# A nanobody against the helical face of EngB

The surface covered by this nanobody was formed by neighboring helices and an adjoining loop, with aromatic side chains set among polar and charged ones. It belongs to the probable GTP-binding protein EngB from Alphaproteobacteria. All structures and binding effects described here were computed, and none was measured in a laboratory.

Target sequence: MKTFSFRTSEDSISFKDYSELKKYGLPEICFTGRSNVGKSSLINAITNRKSLASTSNKPGHTRKIFFYNISRKFMLVDLPGYGYAQVSKRKIEEISQLVFLYLTKRTYLKKVYILIDSRHGFKESDINFLEFIKSNNITYQIVFTKTDKVSHKEREKLIQGIQFHKLIKNNNPFFTSSKTKLGIKDIKKQIINILSENG

Starting nanobody: QVQLVESGGGLVQPGGRLRLSCAASGFIFYRRKMQWYRQSPGTERELVAAISNNGRYTDYGDSVKGRFTISRDNAKTTVYLEMNSLKPEDTATYYCSAVNFNTQYWGRGTQVTVSS

Folding the sequences together gives this model.
């Protein structure tokens, strides 16, 4: 497959409910993680935009799934995260339902990038989410974000933690920084490879 | 209203068997991981067993591996804990829990007492 631009100027399309999702006919590549993991900054770095997902940190914004058409080659999917603070239990259940249905029923979905803040490592909610992903045979990639904020020794600890965790053993994570652009090309290359396999 | 109602506890002799049940209502059962926890007076709750939403994966606390079996029936919205080769140290209140990646619900518990 020839390379294409990951840059997009198109407006996002958003939904609150799984039943409202449309069939775009393109492969879908999804990004998710705990609140404040740096998801919008990573998406902006991948798509070379200043503010594509700039409002995703606000509580009301995190209740929706956003779709971005990337050069008519795939849909970049900004999925609501987990581990929320300051959100009612009712709203958390609505978000959880949207996330559950998208990840388990959406046939266009090709891979889920699960973002982990390098400074905090895996939290219990990350482990619960990874158990869900593994139990449902969902294809995923672990991405450590904000890697510019941790030492080499801390990075080695993150790698060791993966190797000894039975849920995620043999996983080769990406280390990324939206600030320094570390790992952004690796994510783009993996996405291009995924799209080549789908034709 | 969310409800998790445990049953099947009681008094049993060492080496005995019990089967706990947890009937669930008020939420979408097949979307949640189910867990059993236990707690003795003066201790923190400890994980006993967990089973994924679709039943494919189970996990057990080290002290109960090989003796306890967790299972679920999504049609009956019920999770079970089969406890074999019971020991006095298994004496505790056993709690059912329903978990997704955002929230956790708890039952009221059922008492298991293992005593000669």
């Amino acid at each position: 497959m020839k390379t294409f631009s990951f840059r997009t100027s198109e407006d996002s399309i958003s939904f609150k409910d799984y039943s409202e999702l449309k069939k775009y006919g393109l492969p879908e590549i999804c990004f998710t993680g705990r609140s404040n993991v740096g998801k919008s900054s990573l998406i902006n770095a991948i798509t070379n935009r200043k503010s594509l997902a700039s409002t995703s940190n606000k509580p009301g914004h995190t209740r929706k799934i956003f779709f971005y058409n990337i050069s008519r080659k795939f849909m970049l999917v900004d999925l609501p995260g987990y581990g929320y603070a300051q959100v009612s239990k009712r709203k958390i259940e609505e978000i959880s339902q949207l996330v559950f249905l998208y990840l388990t029923k959406r046939t266009y979905l090709k891979k889920v990038y699960i973002l982990i803040d390098s400074r905090h490592g895996f939290k219990e909610s990350d482990i619960n989410f990874l158990e869900f992903i593994k139990s449902n045979n969902i294809t995923y990639q672990i991405v450590f974000t904000k890697t510019d904020k941790v030492s080499h020794k801390e990075r080695e600890k993150l790698i060791q933690g993966i190797q000894f965790h039975k849920l995620i053993k043999n996983n080769n994570p990406f280390f990324t920084s939206s600030k320094t652009k570390l790992g952004i090309k690796d994510i783009k290359k993996q996405i291009i490879n995924i799209l080549s396999e789908n034709g | 209203q969310v409800q998790l109602v445990e049953s099947g506890g009681g008094l049993v002799q060492p080496g005995g068997r019990l089967r706990l049940s947890c009937a669930a209502s008020g939420f979408i059962f097949y979307r949640r991981k189910m867990q059993w926890y236990r707690q003795s007076p003066g201790t923190e709750r400890e994980l006993v067993a967990a089973i994924s939403n679709n039943g494919r994966y189970t996990d057990y606390g080290d002290s109960v591996k090989g003796r306890f079996t967790i299972s679920r029936d999504n049609a009956k919205t019920t999770v079970y804990l089969e406890m074999n080769s019971l020991k006095p140290e298994d004496t505790a209140t056993y709690y059912c829990s329903a978990v997704n990646f955002n929230t956790q619900y708890w039952g009221r518990g059922t008492q298991v007492t293992v005593s000669s």

Numbering runs sequentially along each chain, with no antibody scheme. Mutations were always in the binder, and the residues they touched were the target's.

## The CDR loops across the helices

Design 1 combined N53G and N102R. In CDR2, N53 had hydrogen-bonded to the target's S135 and N136; in CDR3, N102 had rested against Y82 and I92 and hydrogen-bonded to S96 and the G83 backbone. Predicted affinity fell, and no reliable pose emerged. Glycine cannot make side-chain hydrogen bonds, and arginine may have suited the partly nonpolar site poorly, but neither could be blamed alone.

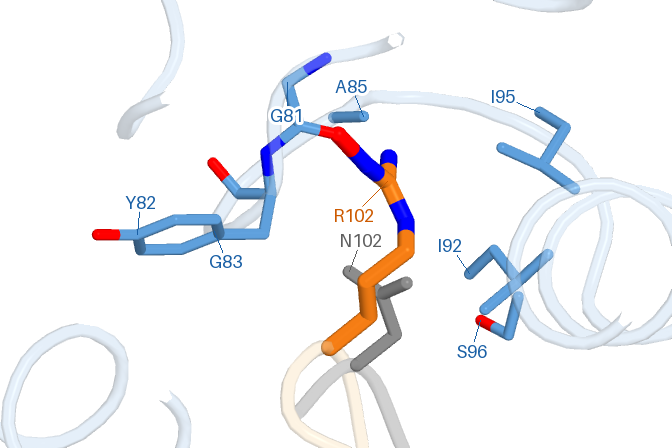
N102R near the target's Y82, G83, I92 and S96, with the old side chain gray, the new one orange and target residues blue. Throughout, dashed lines are the polar contacts of just the one model drawn; a bond that most other predictions lack is treated as absent in the text.

Design 2 changed CDR1 with R32K and K33L. R32 had formed a salt bridge with the target's E93, and K33 one with E131, plus a hydrogen bond to N128. The calculation disfavored the pair and left the binder's placement uncertain. Lysine retains a positive charge whereas leucine has none, making K33L the more plausible culprit.

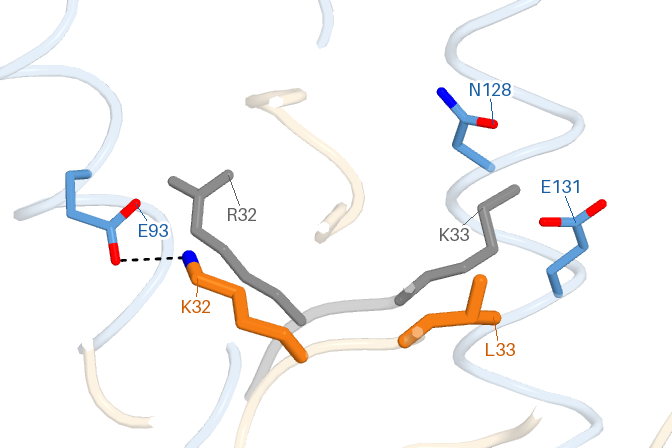
R32K and K33L with the target's E93, N128 and E131.

Y57N and F101I made up design 3. Y57 in CDR2 had lain against the target's K134 and S135, while F101 in CDR3 had occupied a pocket formed by Y82, S96, V99, F129 and F132. These mutations were predicted to weaken binding. Without a dependable pose, lost aromatic surface was only a possible explanation.

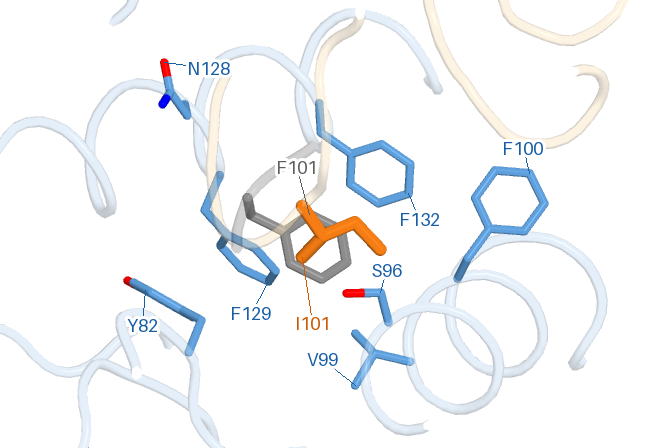
F101I among the target's Y82, V99, F129 and F132.

Design 4 paired F101L, in that same pocket, with N54G, where asparagine had hydrogen-bonded to the target's S135 backbone. Again predicted affinity fell, with no trustworthy model of the complex. Either a poorly filled pocket or the missing hydrogen bond could have been responsible.

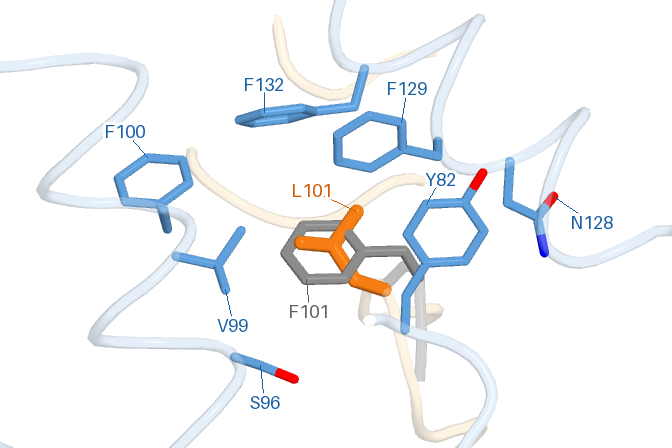
F101L with the target's Y82, S96, V99, F129 and F132.

## The CDR3 tip and the interface rim

Design 5, also made from the starting nanobody, carried R31T and N102M. R31 in CDR1 had lain across the target's Q97, F100 and L101, and N102 had mixed hydrogen bonds with contacts to Y82 and I92. Predicted affinity rose sharply, making this the best design so far, and both mutations were carried forward. T31 still touched F100, and M102 nestled against Y82, Y84, I92 and I95. The binder's F27 also reached E93, while its I28 met Q97 and made a backbone hydrogen bond to E93. Methionine probably suited the hydrophobic patch, and the shorter threonine may have let CDR1 settle closer; their shares could not be separated.

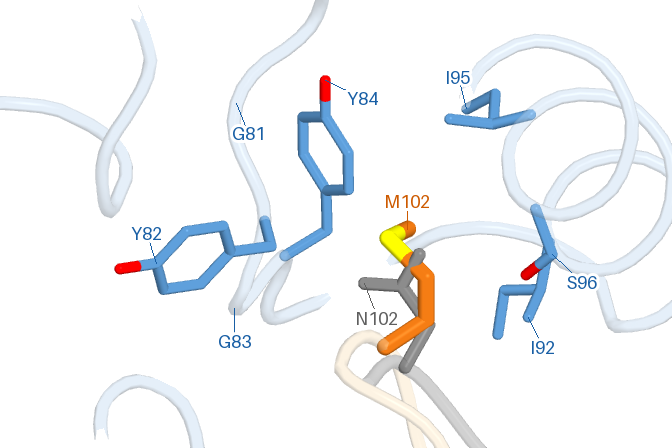
N102M beside the target's Y82, Y84, I92 and I95.

Design 6 introduced N54Q and D59A in CDR2. N54 had bonded to the target's S135 backbone; D59, originally paired with K166, no longer had a persistent partner. The combination was disfavored by the calculation. Q54 merely grazed F100 and N136, and A59 made no lasting contact. The longer amide probably could not reproduce asparagine's hydrogen-bond geometry.

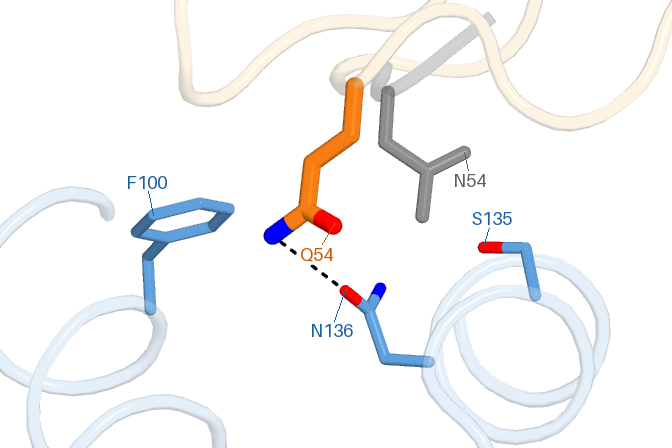
N54Q near the target's F100, S135 and N136.

Design 7 replaced tyrosines in CDR1 and CDR3 through Y30R and Y105L. Y30 had touched the target's F100 and hydrogen-bonded to Q97, while Y105 had touched K89 and hydrogen-bonded to E93. Binding was predicted to weaken. R30 kept only the F100 contact and L105 disengaged, although the binder's N53 gained contact with F132. Each tyrosine had offered both a ring and a hydrogen-bonding group, which the replacements apparently failed to match.

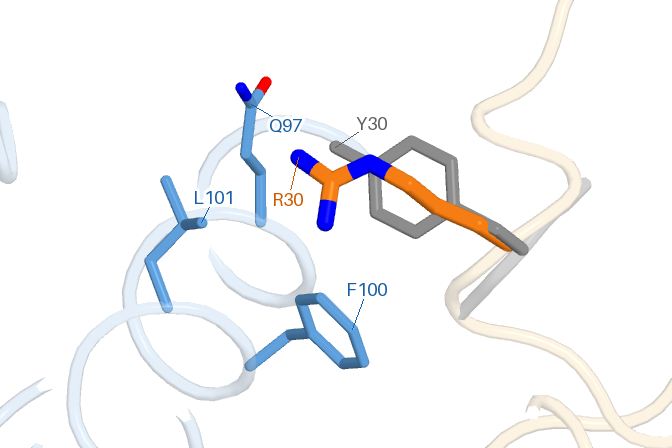
Y30R with the target's Q97, F100 and L101.

In design 8 the mutations were N53Y and N100G, at asparagines that had hydrogen-bonded to the target's N136 and S96, respectively. Predicted affinity dropped. Y53 kept a bond to N136 and leaned on F100, but G100 only brushed N128. The binder's N54 lost its bond to S135, and its F101 exchanged the target's Y82 for F100. A bulkier CDR2 or a more flexible CDR3 may have unsettled these neighbors.

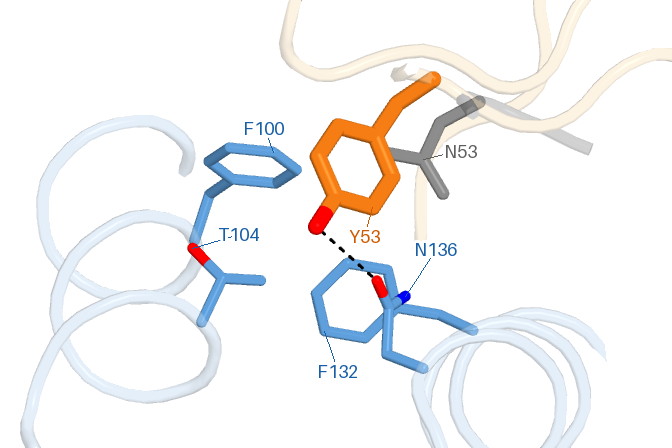
N53Y among the target's F100, F132 and N136.

Design 9 tested F27R and R56Q. F27 in CDR1 had rested on the target's E93, and R56 in CDR2 had only skimmed S135 and N137. The calculation favored the best design so far over this one. R27 found no stable partner despite the nearby glutamate, and Q56 remained peripheral. The binder's M102 gained S96, but I28 lost its E93 backbone bond and Q97 contact, and Y105 left K89. The phenylalanine may have helped hold CDR1 in place.

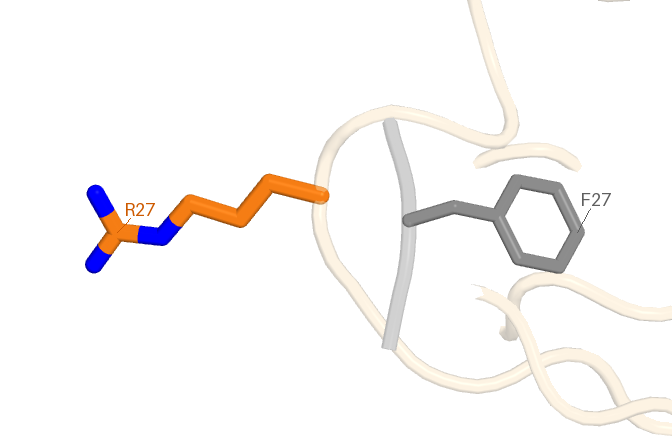
F27R with the old binder laid onto the new pose, and no target residue close enough to be drawn.

## The acidic residues on the helices

Design 10 made R32K alone, at the arginine paired with the target's E93. This was predicted to strengthen binding, and it became the best design so far. K32 preserved the salt bridge, while the binder's T31 gained contact with S96. The slimmer cation may have allowed a closer fit. The result added to the suspicion of K33L in design 2, although the background differed.

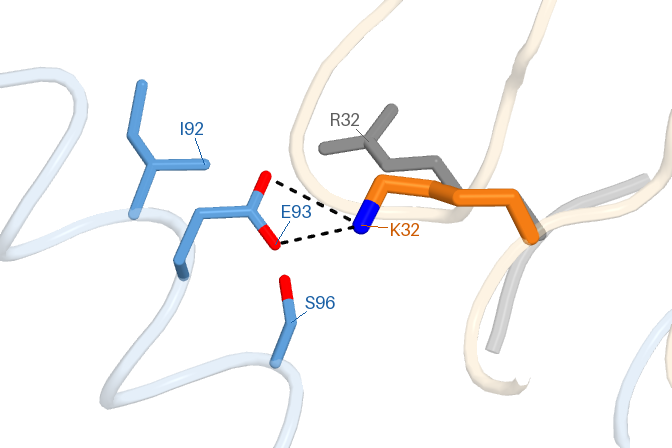
R32K beside the target's I92, E93 and S96.

Design 11 added F27L and Y105F. Both old residues had engaged the target's E93, F27 through packing and Y105 through a hydrogen bond, with Y105 also touching K89. Predicted affinity fell steeply. L27 and F105 made only glancing contact with E93. Elsewhere, the binder's T31 lost S96, F101 lost Y82, and N100 lost a backbone hydrogen bond to N128. Removing a ring and a hydroxyl around the same glutamate probably loosened the wider interface.

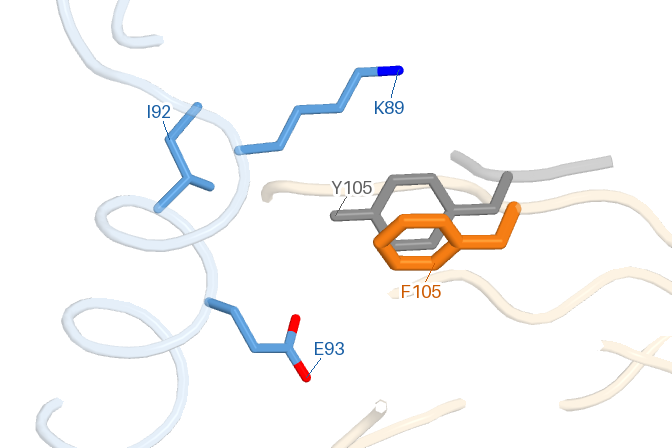
Y105F near the target's K89, I92 and E93.

Design 12 returned to design 10 and introduced K33R and Q104R. K33 had formed a salt bridge with the target's E131, while Q104 in CDR3 had scarcely reached E124. The calculation favored the pair, and both were kept in the new best design so far. R33 retained the bridge and also lay against E131, R104 formed a salt bridge with E124, and the binder's F101 gained a backbone-to-backbone hydrogen bond with G83. Arginine's reach and broad charged group plausibly suited these glutamates, though neither mutation was tested alone.

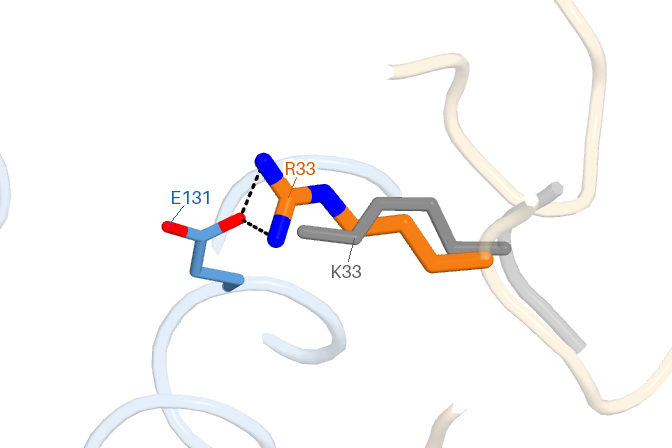
K33R with the target's E131.

## The aromatic pocket and its flanks

Design 13 revisited N54G and F101L in this background, where N54 had bonded to the target's S135 backbone and F101 had filled the pocket and bonded to G83. Binding was predicted to weaken greatly. G54 made no sustained contact, and L101 kept V99, F129 and F132 but lost Y82, S96 and G83. The binder's M102 gained G81, while T31, N100 and Y105 each lost an interaction. Leucine seemed unable to span the pocket, although N54G complicated the interpretation.

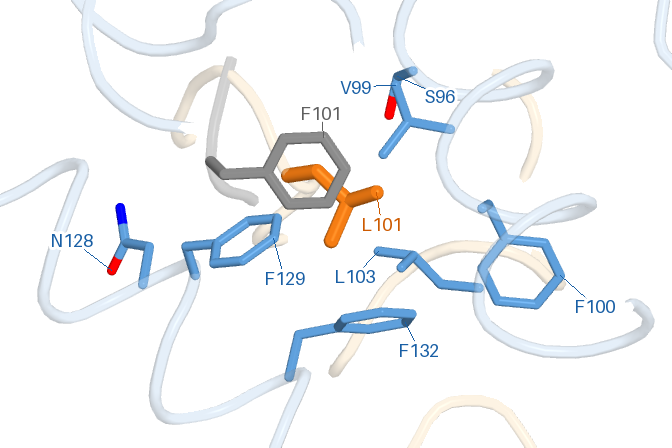
F101L among the target's V99, F129 and F132.

Design 14 applied F101L alone to design 12, replacing the same pocket-filling ring. The fall in predicted affinity was again large, so this mutation sufficed without N54G. L101 lost the same partners, and the binder's T31 and N100 lost their links to S96 and N128, respectively; the binder's V99 newly touched N128. Hydrophobicity alone appeared insufficient, and the pocket probably needed phenylalanine's size and flat shape.

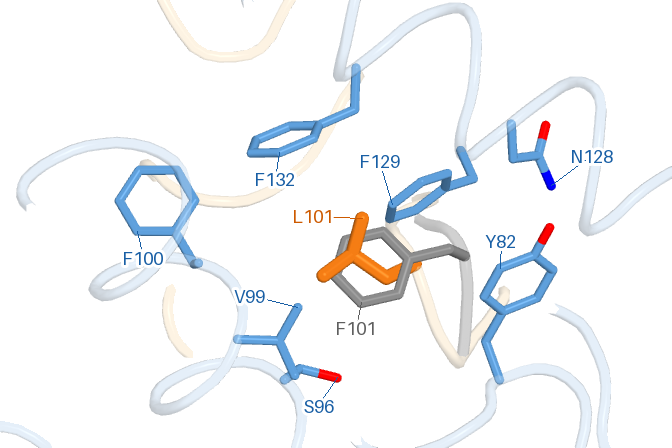
F101L with the target's Y82, S96, V99, F129 and F132.

Design 15 combined Y57E and Y105F. Y57 had rested against the target's S135, and Y105 had touched K89 and hydrogen-bonded to E93. The calculation disfavored it relative to design 12. E57 maintained the S135 contact, but F105 only grazed E93. The binder's M102 gained S96, while F27, T31 and N100 each lost an interaction. The missing hydroxyl was a likely contributor, though the new negative charge may also have mattered.

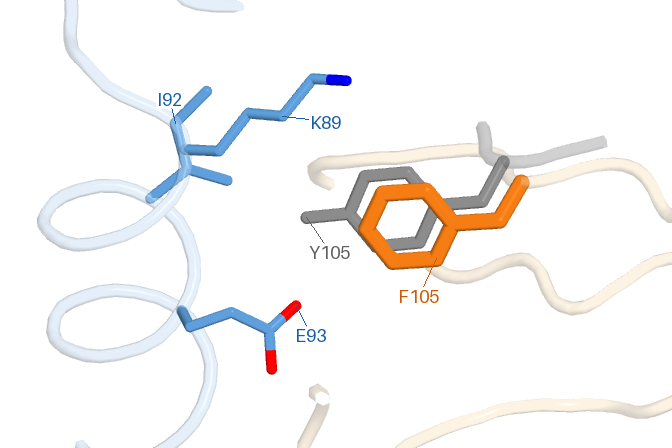
Y105F beside the target's K89, I92 and E93.

## The interface as a whole

Design 12 was the best overall, carrying R31T, R32K, K33R, N102M and Q104R. Its predicted affinity was far above that of the starting nanobody, and its interface was modelled with confidence.

Final nanobody: QVQLVESGGGLVQPGGRLRLSCAASGFIFYTKRMQWYRQSPGTERELVAAISNNGRYTDYGDSVKGRFTISRDNAKTTVYLEMNSLKPEDTATYYCSAVNFMTRYWGRGTQVTVSS

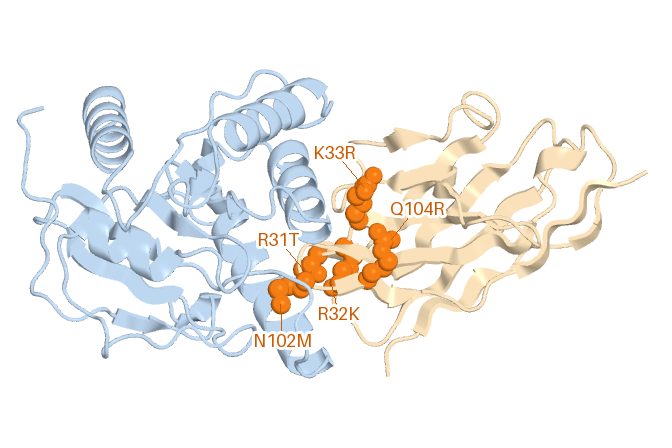
The whole final complex, with the target pale blue, the binder pale orange and side chains that differ from the start shown as orange spheres.

The predictions favored a hydrophobic CDR3 center: phenylalanine at binder position 101 for the pocket bounded by the target's Y82, V99, F129 and F132, and methionine at 102 against Y82, I92 and I95. Around it they favored cations facing the target's glutamates, with K32 at E93, R33 at E131 and R104 at E124. The preferred rim had a small T31, aromatic F27, Y30 and Y57, hydrogen-bonding asparagines at 53, 54 and 100, and Y105 with its hydroxyl available to E93.

The clearest change to avoid was leucine at binder position 101. On the weaker evidence of paired mutations, the predictions also discouraged removing the charge at 33, replacing the ring at 27, losing the tyrosine at 105, or putting glycine in place of the interface asparagines.